# Designing a Helical Minibinder Against a DUF1499 Domain

The surface covered by this binder is a patch of strand ends and loops on the target, with a short stretch of helix at one edge. It offers three things to a partner: exposed arginines, a greasy area built around phenylalanines, and a loop with a tyrosine and several open backbone groups. The target is a DUF1499 domain-containing protein from Gammaproteobacteria, and the sequence shown may be one domain of it.

Target sequence: MLCGGAAAGSLPDCPNTPNCVSSQASDPARMVDPLSGGDDQETALQRLQTLLNDLPRVEWQAVATSHGPVNKVEAQFRSRIFRFVDDVTFLIEENGTIQVRSASRIGYSDLGANRSRVDMLRQRLQDAPNQALK

The binder is an 81-residue minibinder that meets the target mostly through its first helix, helix 1.

Starting binder sequence: MEPTVEEMILSLLRRIDEFLDKLIEFIDLLRNVREGKLDPRASRKEIADRRQELDNYIDQIIDMAKRLRERIEEEEAEEQQ

Every structure and every binding effect described here was computed from models, not measured, and should be read as a prediction.

In the starting model, the binder's Asp17 sat at the middle of the contact. Its side chain hydrogen-bonded to the target's Ser79 and to the backbone of Arg80, Ile81 and Phe82. Nearby, the binder's Leu13 and Leu10 lay against the target's phenylalanines, Asp21 faced Arg57 and Arg80, and Met1 and Pro3 met Tyr108.

## The long face of helix 1

The first design made four substitutions at once: Glu7Asp, Leu10Pro, Asp17Leu and Met64Thr. In the incumbent, Glu7 only grazed the target's Gly107 and Tyr108, while Leu10 packed against Phe84, Ile106 and Gly107. Asp17 made the hydrogen bonds described above, and Met64, on helix 2, rested on Leu111. How would the helix fare with all four changed?

By the model, the new design was far less likely to bind, and the starting design remained the incumbent. The modelled placement of the new side chains was too uncertain to interpret. A likely contributor was the loss of a charged, hydrogen-bonding side chain at position 17, since leucine cannot replace those bonds. Proline is also a poor fit inside a helix, however, and the four effects cannot be separated.

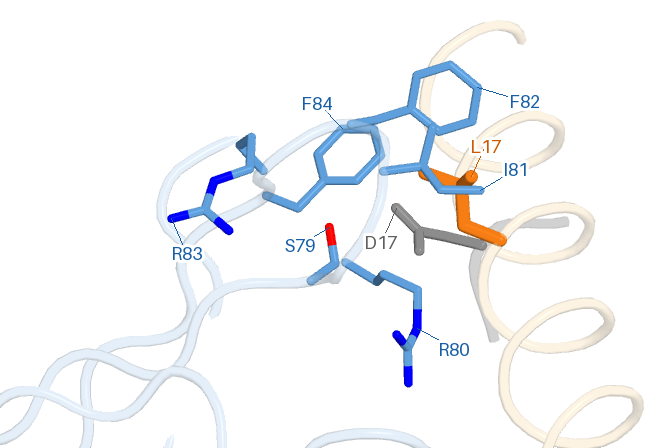
Asp17Leu laid onto the earlier design's pose, near Ser79, Arg80, Ile81, Phe82, Arg83 and Phe84 of the target, with the old side chain gray, the new one orange and the target's residues blue. Here and below, any dashes link polar atoms that lie close in one sampled model; the text follows the consensus of the predictions, so the two can differ.

## The N-terminal loop

The next design carried Pro3Lys alone. Pro3 lies in the loop ahead of helix 1, where it packed against the target's Tyr108.

Computed binding stayed level, so the incumbent did not change. Lys3 still lay against Tyr108, although the backbone hydrogen bond from the binder's Met1 to that tyrosine disappeared. The long side chain of lysine could probably cover the ring about as well as proline did, and the lost bond carried no visible cost.

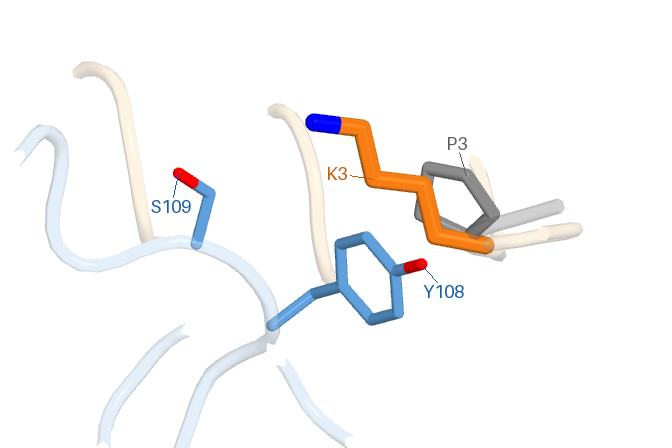
Pro3Lys beside Tyr108 and Ser109 of the target.

## The arginine corner

Further along helix 1, Asp21 formed salt bridges with the target's Arg57 and Arg80 and also packed on Arg80. One design replaced it with a large aromatic residue, Asp21Phe.

This was less likely to bind, by the model, and was set aside. The pose around Phe21 was not dependable enough to list contacts. The probable reason is that phenylalanine has no charge with which to answer two arginines.

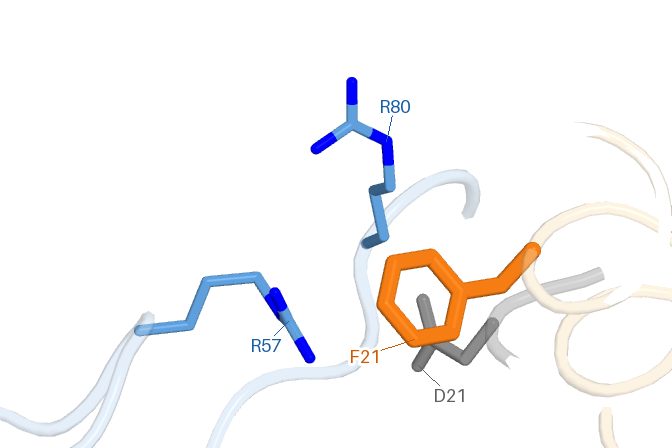
Asp21Phe facing Arg57 and Arg80 of the target.

The same position was then given a small polar residue, Asp21Ser, starting from the same incumbent with its two salt bridges.

Computed binding went up, and this design became the new incumbent. Ser21 kept its packing on Arg80 but made neither salt bridge. Elsewhere, the binder's Arg14 no longer sat close to the target's Arg117, a neighbor of like charge. The contacts do not clearly explain the gain. They do show that salt bridges in a model are not always worth what they seem to be.

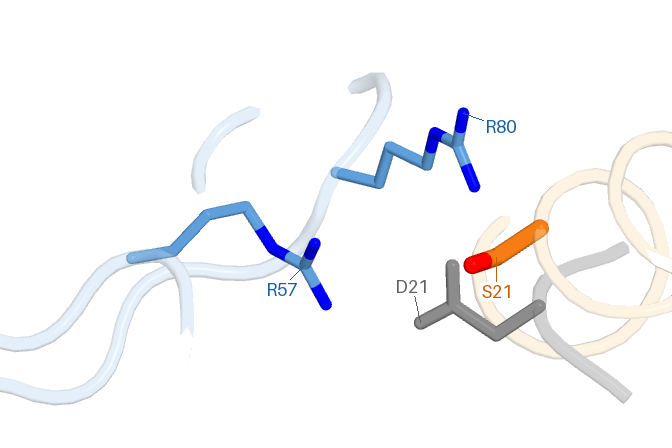
Asp21Ser facing Arg57 and Arg80 of the target.

One helical turn on, Glu25 made only slight contact with the target's Arg80. The substitution Glu25Asp kept the negative charge and shortened the side chain.

The result was more likely to bind, by the model, and it was carried forward. Asp25 now formed a salt bridge with Arg80, and the backbone of the binder's Ser21 gained a hydrogen bond to the same arginine. Opposite charges meeting at Arg80 are the likely source of the improvement.

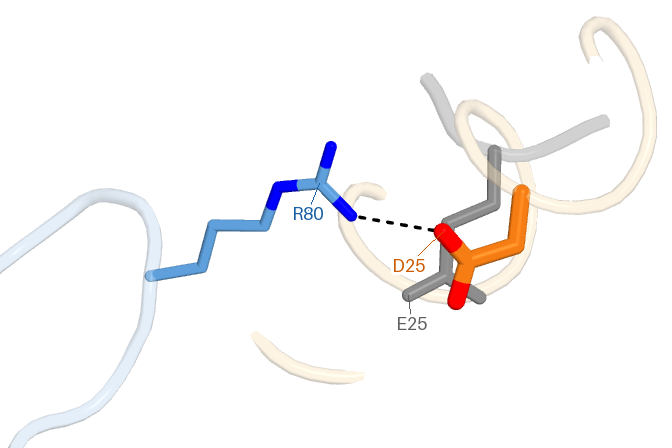
Glu25Asp beside Arg80 of the target.

A broader design followed, with Glu7Ala, Asp17Ser, Leu20Glu and Ser21Phe together. In the incumbent, Glu7 packed on Tyr108, Asp17 held its hydrogen bonds to the strand, Leu20 packed on Ile81, and Ser21 both packed on Arg80 and bonded to it through its backbone.

Computed binding fell steeply, and the incumbent stayed in place. None of the four new residues could be placed with confidence. Putting a charged glutamate where leucine had met the greasy Ile81 probably hurt, but the design changed too much to assign blame to any one substitution.

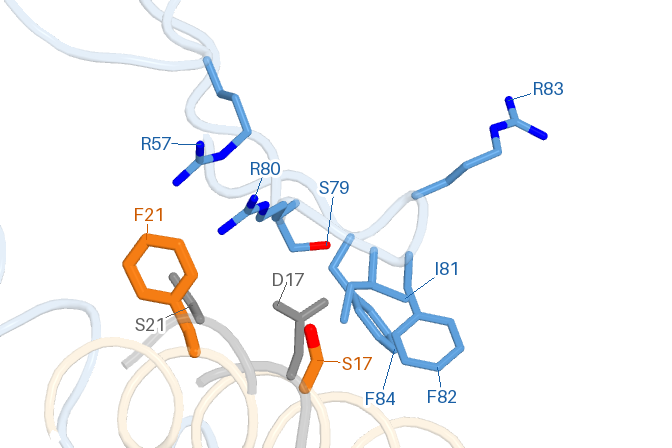
Asp17Ser and Ser21Phe near Arg57, Ser79, Arg80, Ile81, Phe82, Arg83 and Phe84 of the target.

## The tyrosine loop and the helix edge

Glu7 was next changed by itself, to a greasy, branched residue: Glu7Ile. The glutamate had been packing against the target's Tyr108.

The design was less likely to bind, by the model, and was not kept. Ile7 still packed on Tyr108, but the binder's Arg14 lost its packing on Asp110. The likely reason is polarity, as the substitution removed a charged group without gaining any new listed contact.

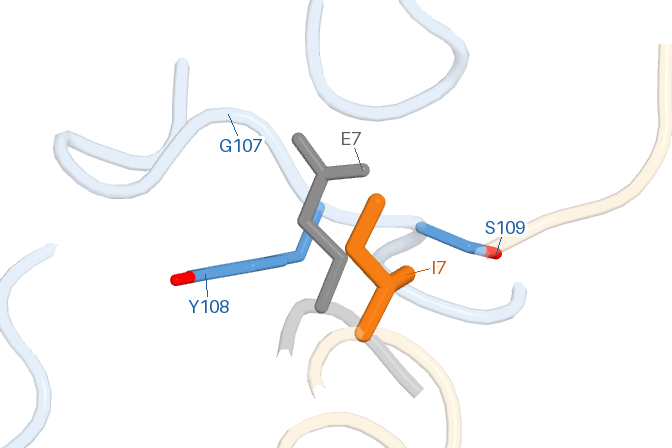
Glu7Ile near Gly107, Tyr108 and Ser109 of the target.

Glu18 sits at the edge of the contact, where it just reached the target's Ala113. The substitution Glu18Arg reversed its charge.

No meaningful change in computed binding resulted, and the incumbent was retained. Arg18 had no lasting contact with the target, and Asp17 lost its packing on Ser79 while keeping its other contacts. A residue that touches so little probably has little influence, whatever its charge.

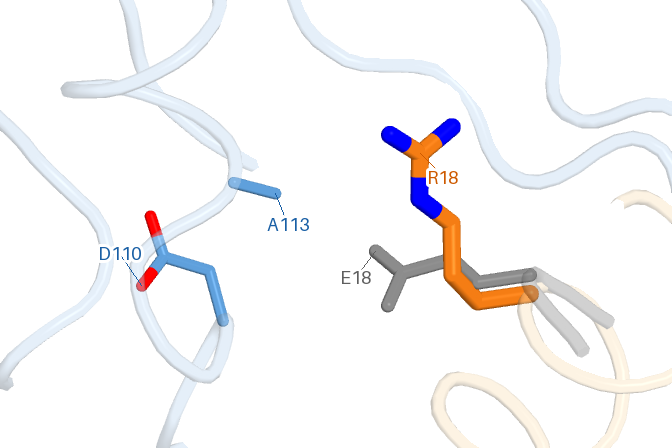
Glu18Arg near Asp110 and Ala113 of the target.

Leu38 lies in the loop after helix 1, away from the target, with no steady contact to lose. It was shortened in Leu38Ala.

Computed binding held steady, so the incumbent carried on. Ala38 did not touch the target either, which fits the lack of effect.

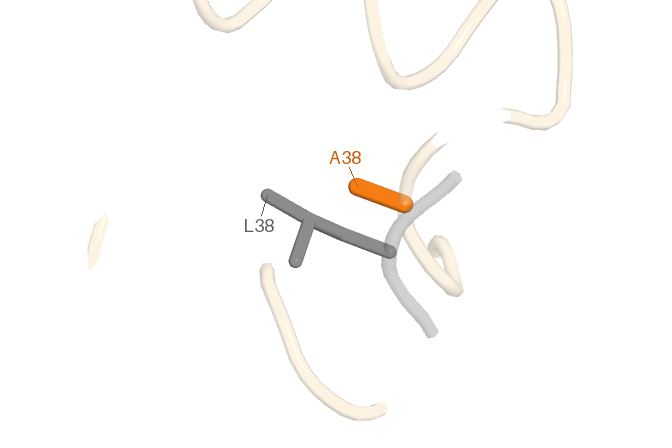
Leu38Ala, with no target residue close enough to be drawn.

## The phenylalanine patch

Leu13 packed against the target's Phe82 and Phe84, two aromatic side chains. The substitution Leu13Glu put a negative charge in its place.

By the model, this design was far less likely to bind, and it was dropped. Glu13 kept some packing on Phe84 but lost Phe82. A charged group is a poor partner for a greasy aromatic surface, which is the likely reason for so large a fall from one substitution.

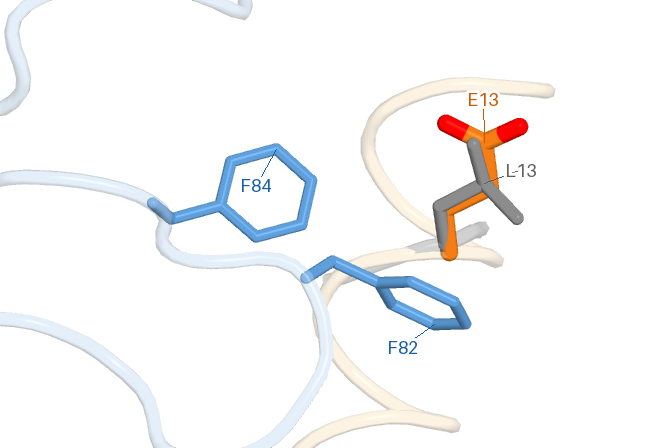
Leu13Glu against Phe82 and Phe84 of the target.

## The loop from Gly107 to Asp110

Another design combined Met1Asn, Ser11Asp, Arg14Ala and Phe26Leu. Met1 hydrogen-bonded to Tyr108 through its backbone, and the side chain of Ser11 bonded to the backbone of Ser109. Arg14 was the busiest of the four: it packed on Phe84 and Asp110, formed a salt bridge with Asp86 and hydrogen-bonded to Ser104. Phe26 had no steady contact with the target.

Computed binding rose, and all four substitutions entered the new incumbent. Asn1 kept the backbone bond to Tyr108. Asp11 now hydrogen-bonded to the backbone of both Tyr108 and Ser109 and packed on Gly107 as well as those two residues. Ala14 retained only its packing on Phe84, and Leu26 remained clear of the target. Glu7 gained packing on Gly107, while Arg15 lost its bond to the backbone of Leu111. The added hydrogen bonding at Asp11 is a plausible reason for the gain, but the four changes were never tested apart.

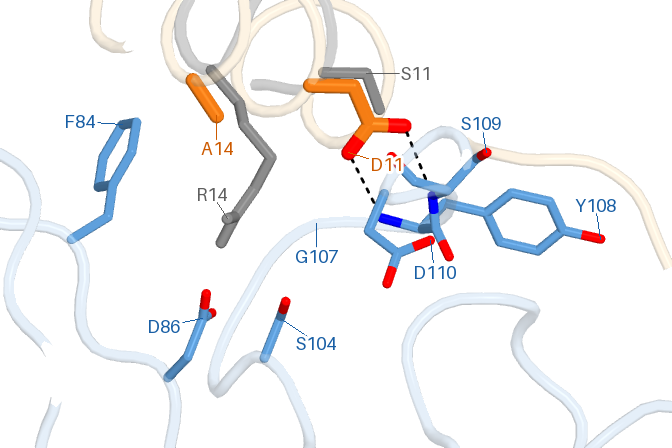
Arg14Ala and Ser11Asp near Phe84, Asp86, Ser104, Gly107, Tyr108, Ser109 and Asp110 of the target.

Leu10, one position before Asp11, packed on the target's Phe84 and Ile106. Leu10Gly removed its side chain altogether.

The model saw no real difference, and the incumbent kept its leucine. Gly10 only brushed Ile106, and Met64 also lost its packing on Leu111. Contacts at this border of the greasy patch were apparently dispensable, in contrast to those of Leu13.

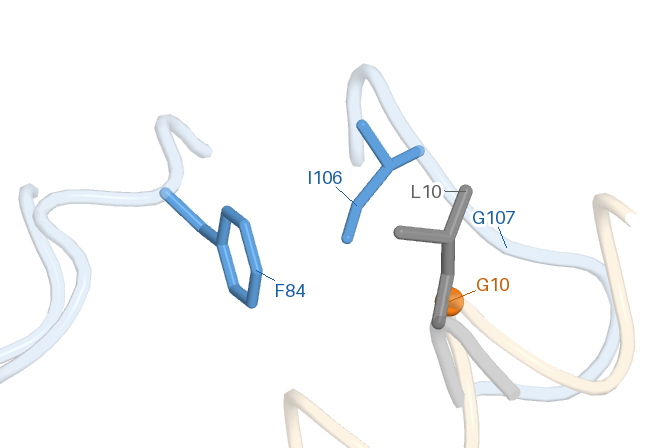
Leu10Gly near Phe84, Ile106 and Gly107 of the target.

## The strand from Ser79 to Phe82

Asp17 was then tested alone with Asp17Glu, which kept the charge and lengthened the side chain. The aspartate's bonds to Ser79 and to the backbone of Arg80, Ile81 and Phe82 were all in place beforehand.

Computed binding dropped sharply, and the incumbent stood. Yet Glu17 was modelled with the same contacts as Asp17, and Ser21 even gained a hydrogen bond to Arg80. The one listed loss was Leu13's packing on Phe82. The contacts therefore explain the result only in part; perhaps the longer side chain fitted less well in a tight spot.

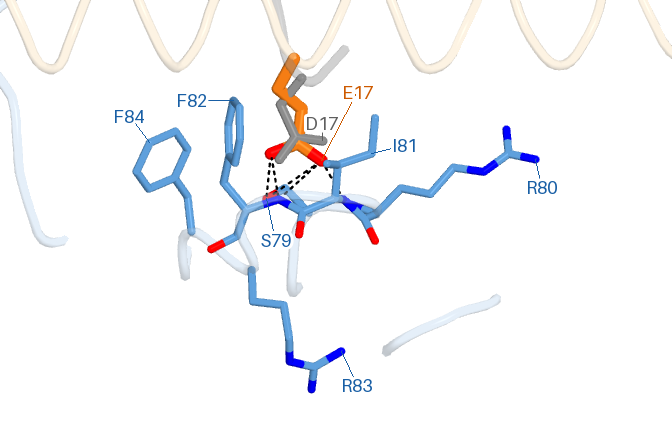
Asp17Glu near Ser79, Arg80, Ile81, Phe82, Arg83 and Phe84 of the target.

## Both ends of the helix 1 contact

Back at position 7, Glu7Gln removed the charge but kept the size and polarity. Glu7 was packing on Gly107 and Tyr108 at this stage.

Computed binding was essentially unchanged, leaving the incumbent as it was. Gln7 packed on the same two residues, which suggests that a polar side chain of this size suffices here without a charge.

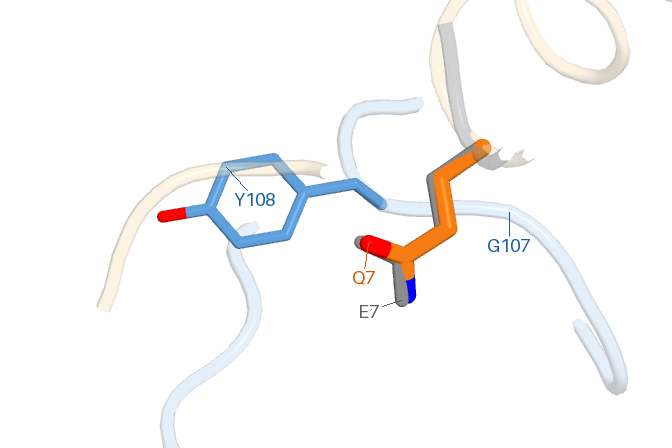
Glu7Gln near Gly107 and Tyr108 of the target.

The next design changed Glu2Asp, Arg15His, Asp17Asn and Ser21Thr together. Glu2 barely reached Tyr108. Arg15 hydrogen-bonded to the backbone of Asp110 and packed on Leu111. Asp17 and Ser21 held their usual places against the strand and Arg80.

It was far less likely to bind, by the model, and went no further. Asn17 kept its bonds to the backbone of Ile81 and Phe82 but lost those to Ser79 and Arg80. His15 lost its hydrogen bond, Thr21 lost its backbone bond to Arg80, and Leu13 again came away from Phe82. Asp2 was as marginal as Glu2. Fewer hydrogen bonds probably contributed, though no single substitution can be held responsible.

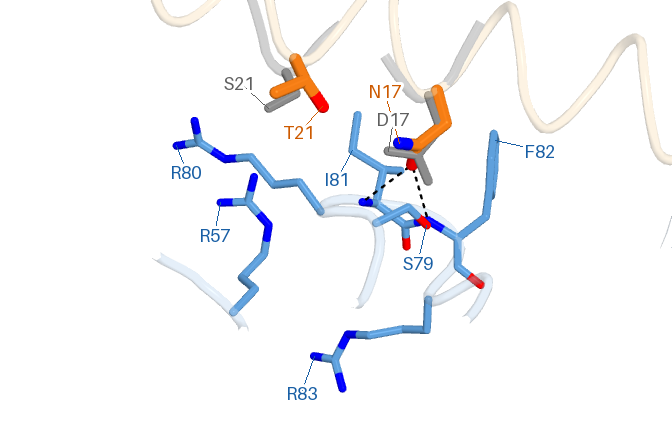
Asp17Asn and Ser21Thr near Arg57, Ser79, Arg80, Ile81, Phe82 and Arg83 of the target.

## The loop after helix 1

Leu38Ala was also tried on the newer incumbent, where Leu38 still had no steady contact with the target.

Once more computed binding did not move, and the incumbent was left alone. Ala38 made no steady contact, as before.

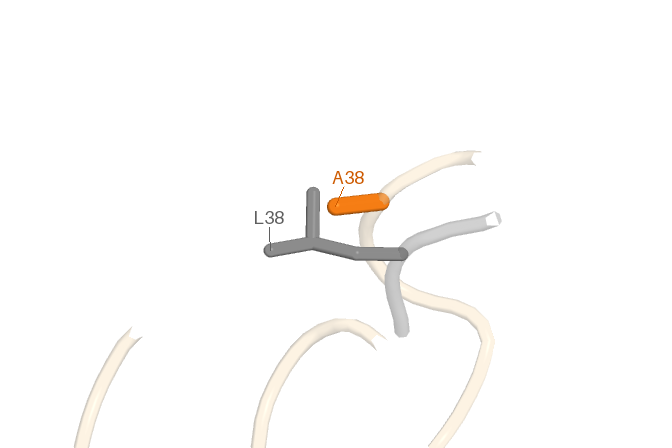
Leu38Ala in the newer design, with no target residue close enough to be drawn.

## What this target wants from a binder

The best design was therefore the incumbent that carried Met1Asn, Ser11Asp, Arg14Ala, Asp21Ser, Glu25Asp and Phe26Leu. It was far more likely to bind than the starting design, by the model, and its interface was modelled with confidence.

Final binder sequence: NEPTVEEMILDLLARIDEFLSKLIDLIDLLRNVREGKLDPRASRKEIADRRQELDNYIDQIIDMAKRLRERIEEEEAEEQQ

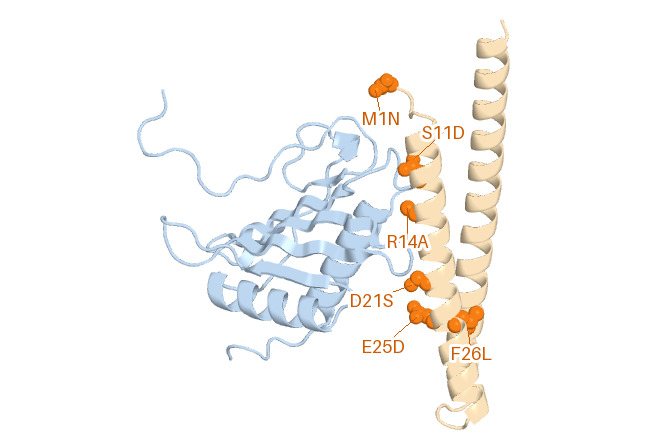
The whole final complex, with the target pale blue, the binder pale orange and the side chains that differ from the start shown as orange spheres.

The predictions favor an aspartate at position 17, facing the strand from Ser79 to Phe82. Every design that replaced it did far worse, although only glutamate was tested alone. They also favor a greasy side chain at position 13 against Phe82 and Phe84, and warn against a charge there.

Around Arg80, they favor a small serine at 21 and a short acid at 25. Phenylalanine at 21 was worse alone, while threonine was seen only among other changes. Near Tyr108, position 7 appears to want a polar side chain, with or without charge, rather than isoleucine. Aspartate at 11 looks promising for the backbone of Tyr108 and Ser109, but it arrived with other substitutions.

Positions 3, 10, 18 and 38 tolerated the single changes tried, so they offer room for other needs, such as solubility. Proline at 10 remains doubtful, having appeared only in a poor combination. The broader lesson is to protect the few contacts that matter and not to judge a design by its list of contacts alone: losing two salt bridges accompanied a predicted gain, and keeping every bond at position 17 did not prevent a large predicted loss.